# A nanobody against a bacterial Tram-like protein, change by change

A glutamine near the end of a helix marks this site on the target, a bacterial Tram-like protein. It hydrogen bonds to the backbone of the nanobody's CDR2, just before the target chain runs out into a loop.

Target sequence: MDLSEFTKKRNFSCVLSGENLIFSYVGKSRFVLKDAVFLEHLCLDILEKYNIKNVNFSFVSHSALCSKAKAYLQMKGFSINASM

Starting nanobody: QVQLVESGGGLVQAGGSLRLSCAASGFIPDILGMGWYRQAPGKQRELVAAIHNNGETGYADFVKGRFTISRGNAKNTVYLQMNSLSVEDTAVYYCATGVIYPGSTHTTDYWGQGTQVTVSS

Predicted complex (target, then binder):
């Protein structure tokens, strides 16, 4: 999925696979709460643009993931995959 | 409309334990996750713990293994077991959830009224 119409950030990527919307992050620094809030809004923008409804959200960080950011995303309904 | 009702707050001595409960009621669409925030006087509200619909949990670093979030038998209930409490844990604790309404492409956050936790030395 091309994210260029939603954000200028290049360290996020997104794939829709069946009923799973899978976000990935590869950054130089730790993924923090501000990044989690940004990801939430990016997800909502994508859902609106493509009129996507019944999907599961997943997030994979290839960089260090702050505990507050992880918990924030879990409360918002993102399944977290910390395997790397 | 979702209503969140907290209980279990109160006064406890340092080193003691409390168990907070939160039940969601009313019209309950898909609840994506539930969590606890706290706010001490003069401070910003901060996340304490969260639990995903699939059972995954997360905690703020200051929890340091002292608190445990869990779900009740109904997925619309969450608990926070708080052990080894210190005066720095004194705050109003809020239950929160994210909810997607049918036909909507956005989430709506709901918050409880809060329950006071006071830890005395």
């Amino acid at each position: 999925m091309d994210l260029s119409e939603f954000t200028k950030k290049r360290n996020f990527s997104c794939v829709l696979s069946g009923e799973n919307l899978i976000f990935s992050y590869v950054g130089k620094s730790r993924f923090v709460l501000k990044d989690a809030v940004f990801l939430e809004h990016l997800c909502l923008d994508i859902l609106e643009k493509y009129n996507i409804k019944n999907v599961n959200f997943s997030f994979v960080s290839h960089s260090a993931l702050c505990s507050k950011a992880k918990a924030y995303l879990q409360m918002k309904g993102f399944s977290i995959n910390a395997s790397m | 409309q979702v209503q969140l009702v907290e209980s279990g707050g109160g006064l406890v001595q340092a080193g003691g334990s409390l168990r907070l409960s939160c039940a969601a009621s009313g019209f309950i669409p898909d609840i994506l996750g539930m969590g606890w925030y706290r706010q001490a006087p003069g401070k910003q509200r901060e996340l304490v713990a969260a639990i995903h619909n699939n059972g995954e949990t997360g905690y703020a670093d200051f929890v340091k293994g002292r608190f445990t979030i869990s779900r009740g038998n109904a997925k619309n209930t969450v608990y926070l077991q708080m052990n080894s409490l210190s005066v720095e844990d004194t705050a109003v604790y809020y239950c929160a959830t994210g909810v997607i309404y049918p036909g909507s492409t956005h989430t709506t956050d709901y918050w409880g009224q809060g329950t006071q936790v006071t830890v005395s030395s």

All structures and binding effects here are computed estimates and would need confirming by experiment. Numbering is sequential along each chain and follows no antibody scheme.

The glutamine is target Q74. In the starting complex, binder Y37, L47 and A50 cover its helix at A71, Y72 and M75, while CDR2 follows the target loop from G77 to I80. CDR3 reaches target L44, E48, F57 and K76. Each trial is made from, and compared with, the best design so far, called the reference.

## Trial 1: N to E at position 54

Binder N54, in CDR2, hydrogen bonds to S79 in the target loop. With glutamate here, predicted binding is weaker. The variant has no reliable pose, so the reason is an inference: an amide can donate a hydrogen bond, whereas a carboxylate only accepts and costs more to pull out of water.

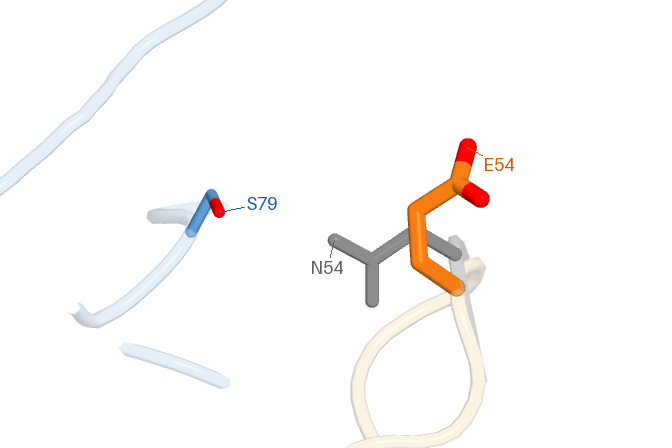
N to E at position 54 beside target S79, with the old side chain gray, the new one orange and target residues blue. The close-ups each come from a single predicted structure, whose polar contacts are dashed; only those that persist from model to model count as bonds in the text.

## Trial 2: H to S at position 52

Binder H52, also in CDR2, lies against target Q74, G77, F78 and S79 and hydrogen bonds to the G77 backbone. The serine variant is predicted to bind far worse, and its placement on the target is uncertain. Serine is probably too small to replace the surface of the ring.

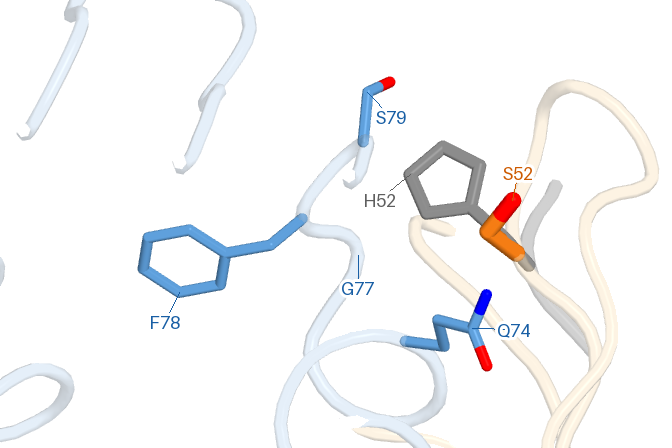
H to S at position 52, with target Q74, G77, F78 and S79.

## Trial 3: G to W at position 58

The backbone of G58 in CDR2 hydrogen bonds to target Q74. Tryptophan is computed to be strongly unfavorable. No dependable complex emerges, but a main chain this close to the target helix likely leaves little room for an indole.

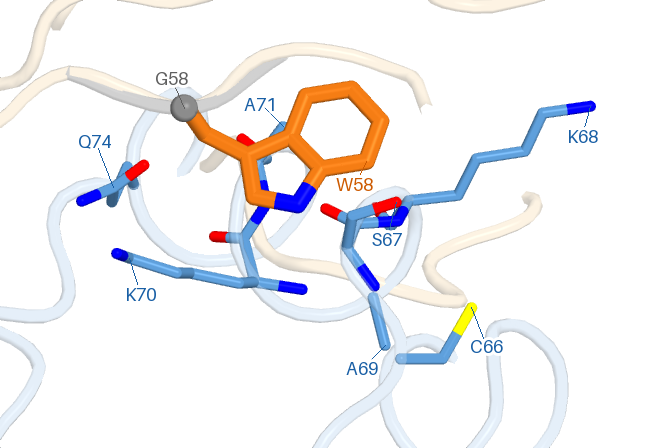
G to W at position 58, laid onto the reference pose beside target S67, K68, A71 and Q74.

## Trial 4: H to N at position 52

Asparagine replaces the binder histidine that rests on target Q74 and the following loop. Predicted binding is much weaker, with no trustworthy pose. An amide can mimic a histidine nitrogen in a hydrogen bond, so polarity alone seems insufficient here.

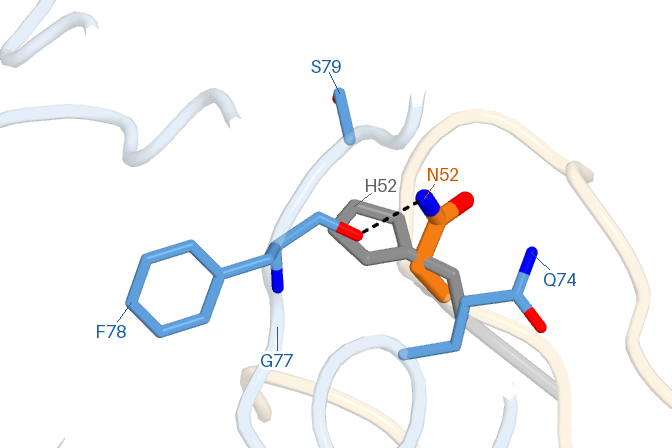
H to N at position 52, beside target Q74 and G77 to S79.

## Trial 5: H to Q at position 52

Glutamine takes the place of binder H52, the partner of the target's G77 backbone. This variant is a far poorer predicted binder and cannot be placed with confidence. Glutamine has roughly the reach of histidine, which suggests that the flat, rigid ring matters as well as length.

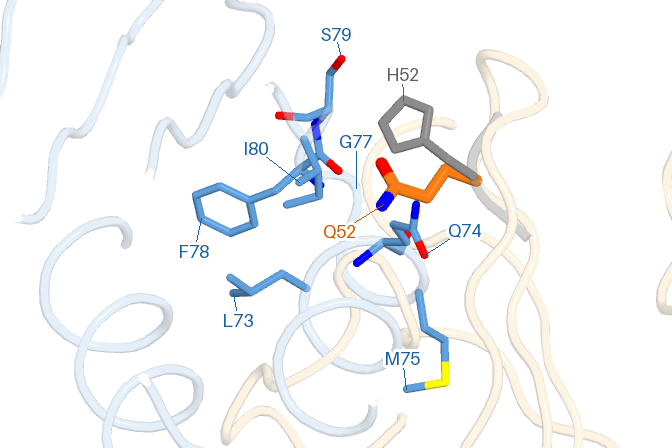
H to Q at position 52, laid onto the reference pose near target Q74, G77, F78 and S79.

## Trial 6: H to T at position 52

This change puts threonine where the binder's imidazole meets target Q74 and G77 to S79. It is computed to be highly unfavorable, and the binding geometry is unresolved. A short, branched side chain presumably cannot lie along the loop as the ring does.

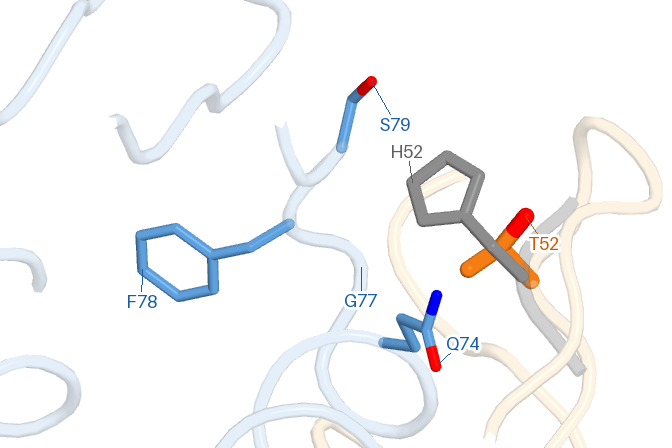
H to T at position 52, overlaid on the reference pose with target Q74, G77, F78 and S79.

## Trial 7: G to M at position 33

G33, in CDR1, only grazes target Q74 and M75. With methionine, the nanobody is predicted to bind much worse. There is no firm pose to inspect, though crowding is plausible: a glycine with little contact of its own may be what lets the helix come close.

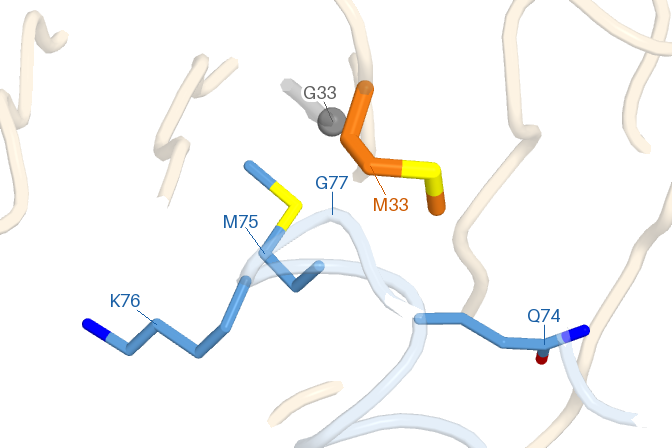
G to M at position 33, with target Q74 to G77.

## Trial 8: T to S at position 107

T107, in CDR3, leans on the target's helical L44. Serine is computed to be favorable, and this variant replaces the starting design as the reference. Binder S107 hydrogen bonds to target E40 and K76. Dropping the methyl group may free the hydroxyl to turn toward these charged partners.

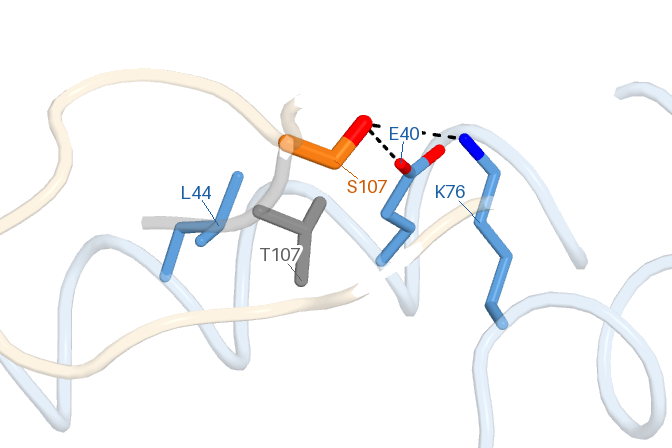
T to S at position 107, with target E40, L44 and K76.

## Trial 9: E to F at position 56

E56, in CDR2, sits against target S79 and hydrogen bonds both to it and to the I80 backbone. Phenylalanine makes a much poorer predicted binder, without a convincing pose. The ring cannot take over those bonds and may cover polar groups on the loop while leaving them unpaired.

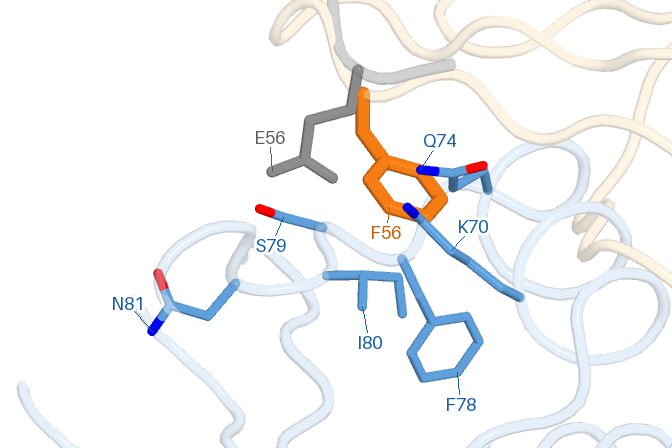
E to F at position 56, laid onto the reference pose near target K70, Q74 and F78 to N81.

## Trial 10: I to D at position 100

In the reference, I100 of CDR3 touches a hydrophobic patch of target L44, F57 and F78. Predicted binding is about the same with aspartate, and the change is not kept. Binder D100 has no persistent contact, and P102 leaves target K53. Meanwhile binder L32 meets target K76, binder F62 meets target K68, and binder G33 forms a backbone-to-backbone hydrogen bond with target M75. These gains may offset the losses.

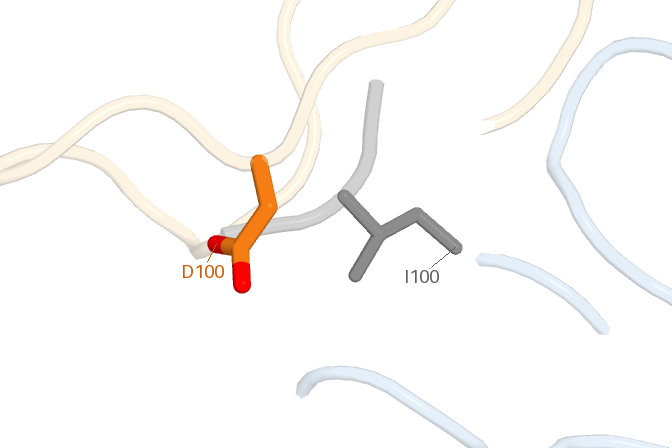
I to D at position 100, with the old binder laid onto the new pose and no target residue close enough to draw.

## Trial 11: G to Y at position 98

G98, near the start of CDR3, makes only glancing contact with target M75 and K76. The tyrosine variant is predicted to bind better and becomes the reference. Y98 rests on both residues, probably filling space that glycine leaves empty.

The surroundings shift too. The backbone of binder G103 hydrogen bonds to target K53, and binder T105 settles against target L47 and N51. Binder Y37, A60 and I100 lose touch with target M75, K68 and L44, respectively.

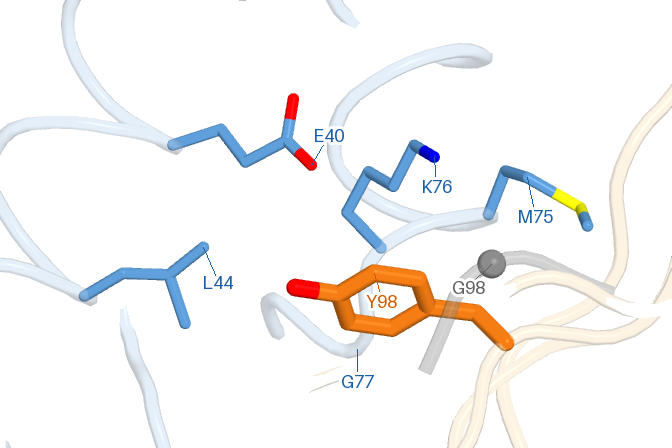
G to Y at position 98, with target E40, L44 and M75 to G77.

## Trial 12: Y to P at position 98

Proline replaces the binder tyrosine lying on target M75 and K76. Predicted binding is far weaker, and no pose is well defined. Proline restricts the main chain and removes its amide hydrogen, so it may distort the base of CDR3.

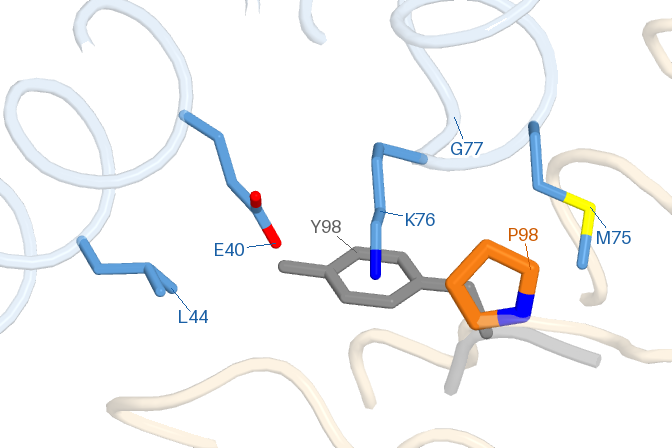
Y to P at position 98, near target E40, L44, M75 and K76.

## Trial 13: N to A at position 54 and G to Y at position 58

In CDR2, N54 hydrogen bonds to target S79, and the G58 backbone to target Q74. Together, alanine and tyrosine are computed to be very unfavorable, leaving the complex uncertain. Alanine removes a polar group, and tyrosine may crowd the helix as suspected for tryptophan, but this trial cannot apportion the loss.

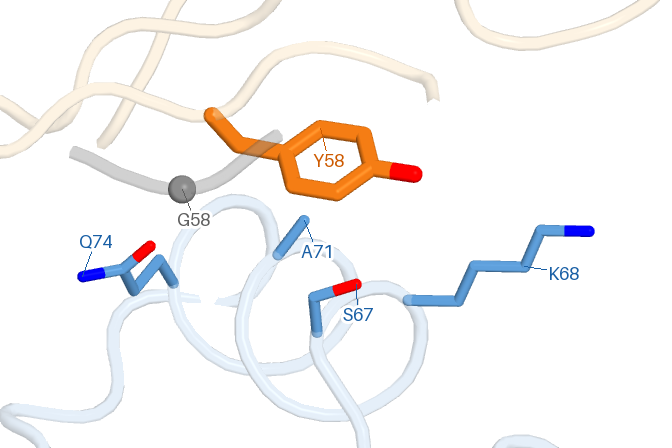
G to Y at position 58, with target S67, K68, A71 and Q74.

## Trial 14: Y to T at position 98

Here binder Y98, in contact with target M75 and K76, becomes threonine. The result is a better predicted binder and the new reference. T98 both lies against K76 and hydrogen bonds to it. Binder L32 also reaches K76, and framework E46 forms a salt bridge with target K68, while binder I100 and S107 draw away from target F57 and L44.

Bulk therefore seems unnecessary at position 98. A side chain that engages K76 without proline's backbone constraint would account for the whole series.

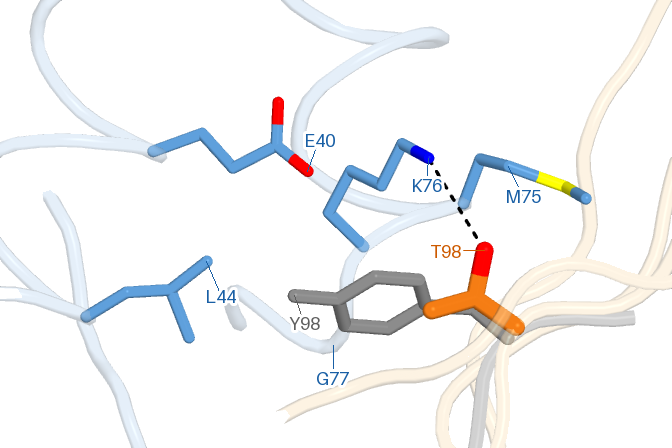
Y to T at position 98, beside target E40, L44, M75 and K76.

## Trial 15: S to Q at position 104

S104, in CDR3, just brushes K53 in a target loop. Glutamine leaves predicted binding essentially unchanged, so serine stays. Q104 has the same marginal contact, as might be expected at the rim of an interface. Elsewhere, binder Y37 regains target M75, but binder D109 comes near the like charge of target E40, and these effects may cancel.

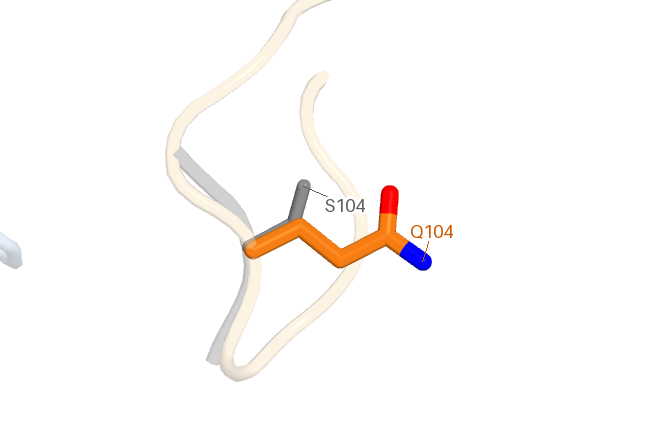
S to Q at position 104, with no target residue near enough to draw.

## Trial 16: H to N at position 52

In the current reference, binder H52 contacts target Q74, G77 and F78 and hydrogen bonds to the G77 backbone. The asparagine variant is predicted to bind far worse, as in trial 4, but this time there is a pose to read.

N52 still touches Q74 and G77, but no longer packs against F78, and its hydrogen bond moves to the F78 backbone. Binder A50 gains contact with target Q74. However, the backbones of binder Y59 and D61 lose their bonds to target S67, and binder E46 loses its salt bridge. The histidine may thus hold all of CDR2 in register.

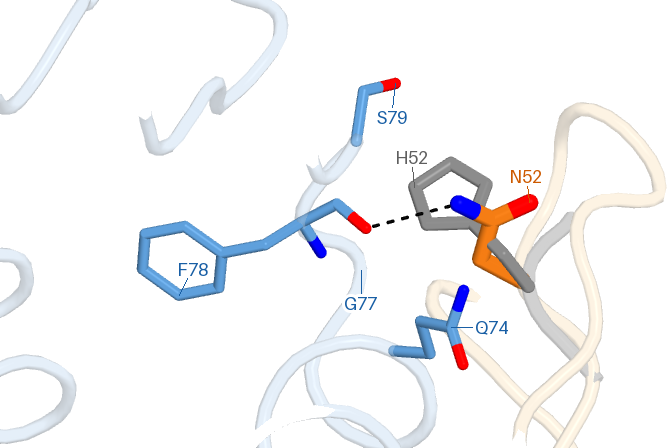
H to N at position 52, with target Q74, G77, F78 and S79.

## Trial 17: D to R at position 30 and S to T at position 107

D30, in CDR1, has no lasting target contact, and binder S107 now only skims target E40 and L44. With arginine and threonine, predicted binding is stronger, and both changes are kept. R30 hydrogen bonds to the backbone of target V55, while T107 lightly touches L44. Target K76 loses its contact with binder L32 and its hydrogen bond to binder T98.

Arginine's long reach offers a plausible explanation, especially as serine outranks threonine in trial 8. Still, the background has changed since then, and neither change is tested alone in this one.

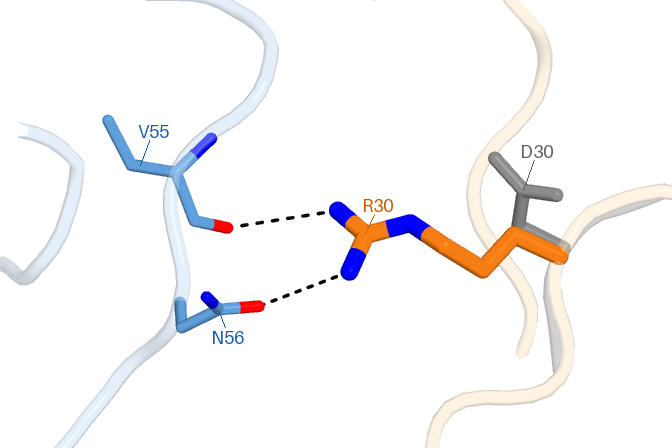
D to R at position 30, with target V55 and N56.

## The best design and what the target wants

The trial 17 variant is the best overall: QVQLVESGGGLVQAGGSLRLSCAASGFIPRILGMGWYRQAPGKQRELVAAIHNNGETGYADFVKGRFTISRGNAKNTVYLQMNSLSVEDTAVYYCATTVIYPGSTHTTDYWGQGTQVTVSS

It is predicted to bind far better than the start, with a confidently modelled interface. Position 107 is back to threonine, so the net changes are D to R at position 30 and G to T at position 98.

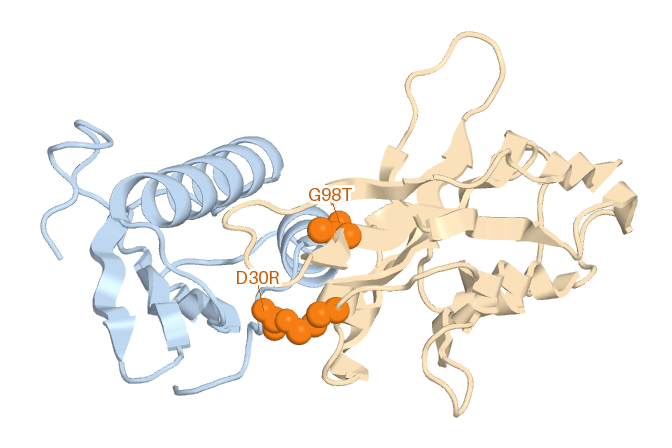
The final complex, with the target pale blue, the binder pale orange and side chains that differ from the start as orange spheres.

The predictions favor a CDR2 that fits closely over the target's helix and loop. That means histidine at binder position 52, hydrogen-bonding N54 and E56 facing target S79 and I80, and glycine at 58, where the binder backbone meets target Q74. Alongside, the binder's nonpolar L47 and A50 cover the helix, and its acidic E46 and D109 pair with target K68 and K76.

At binder position 98, threonine against target K76 is the preferred residue of those tried. Arginine at 30 appears useful for reaching the target backbone, though it is tested only in combination. Positions 100 and 104 tolerate the polar replacements tried, and the choice between serine and threonine at 107 remains open. The predictions argue against replacing H52, adding bulk at 33 or 58, and placing glutamate at 54, phenylalanine at 56 or proline at 98.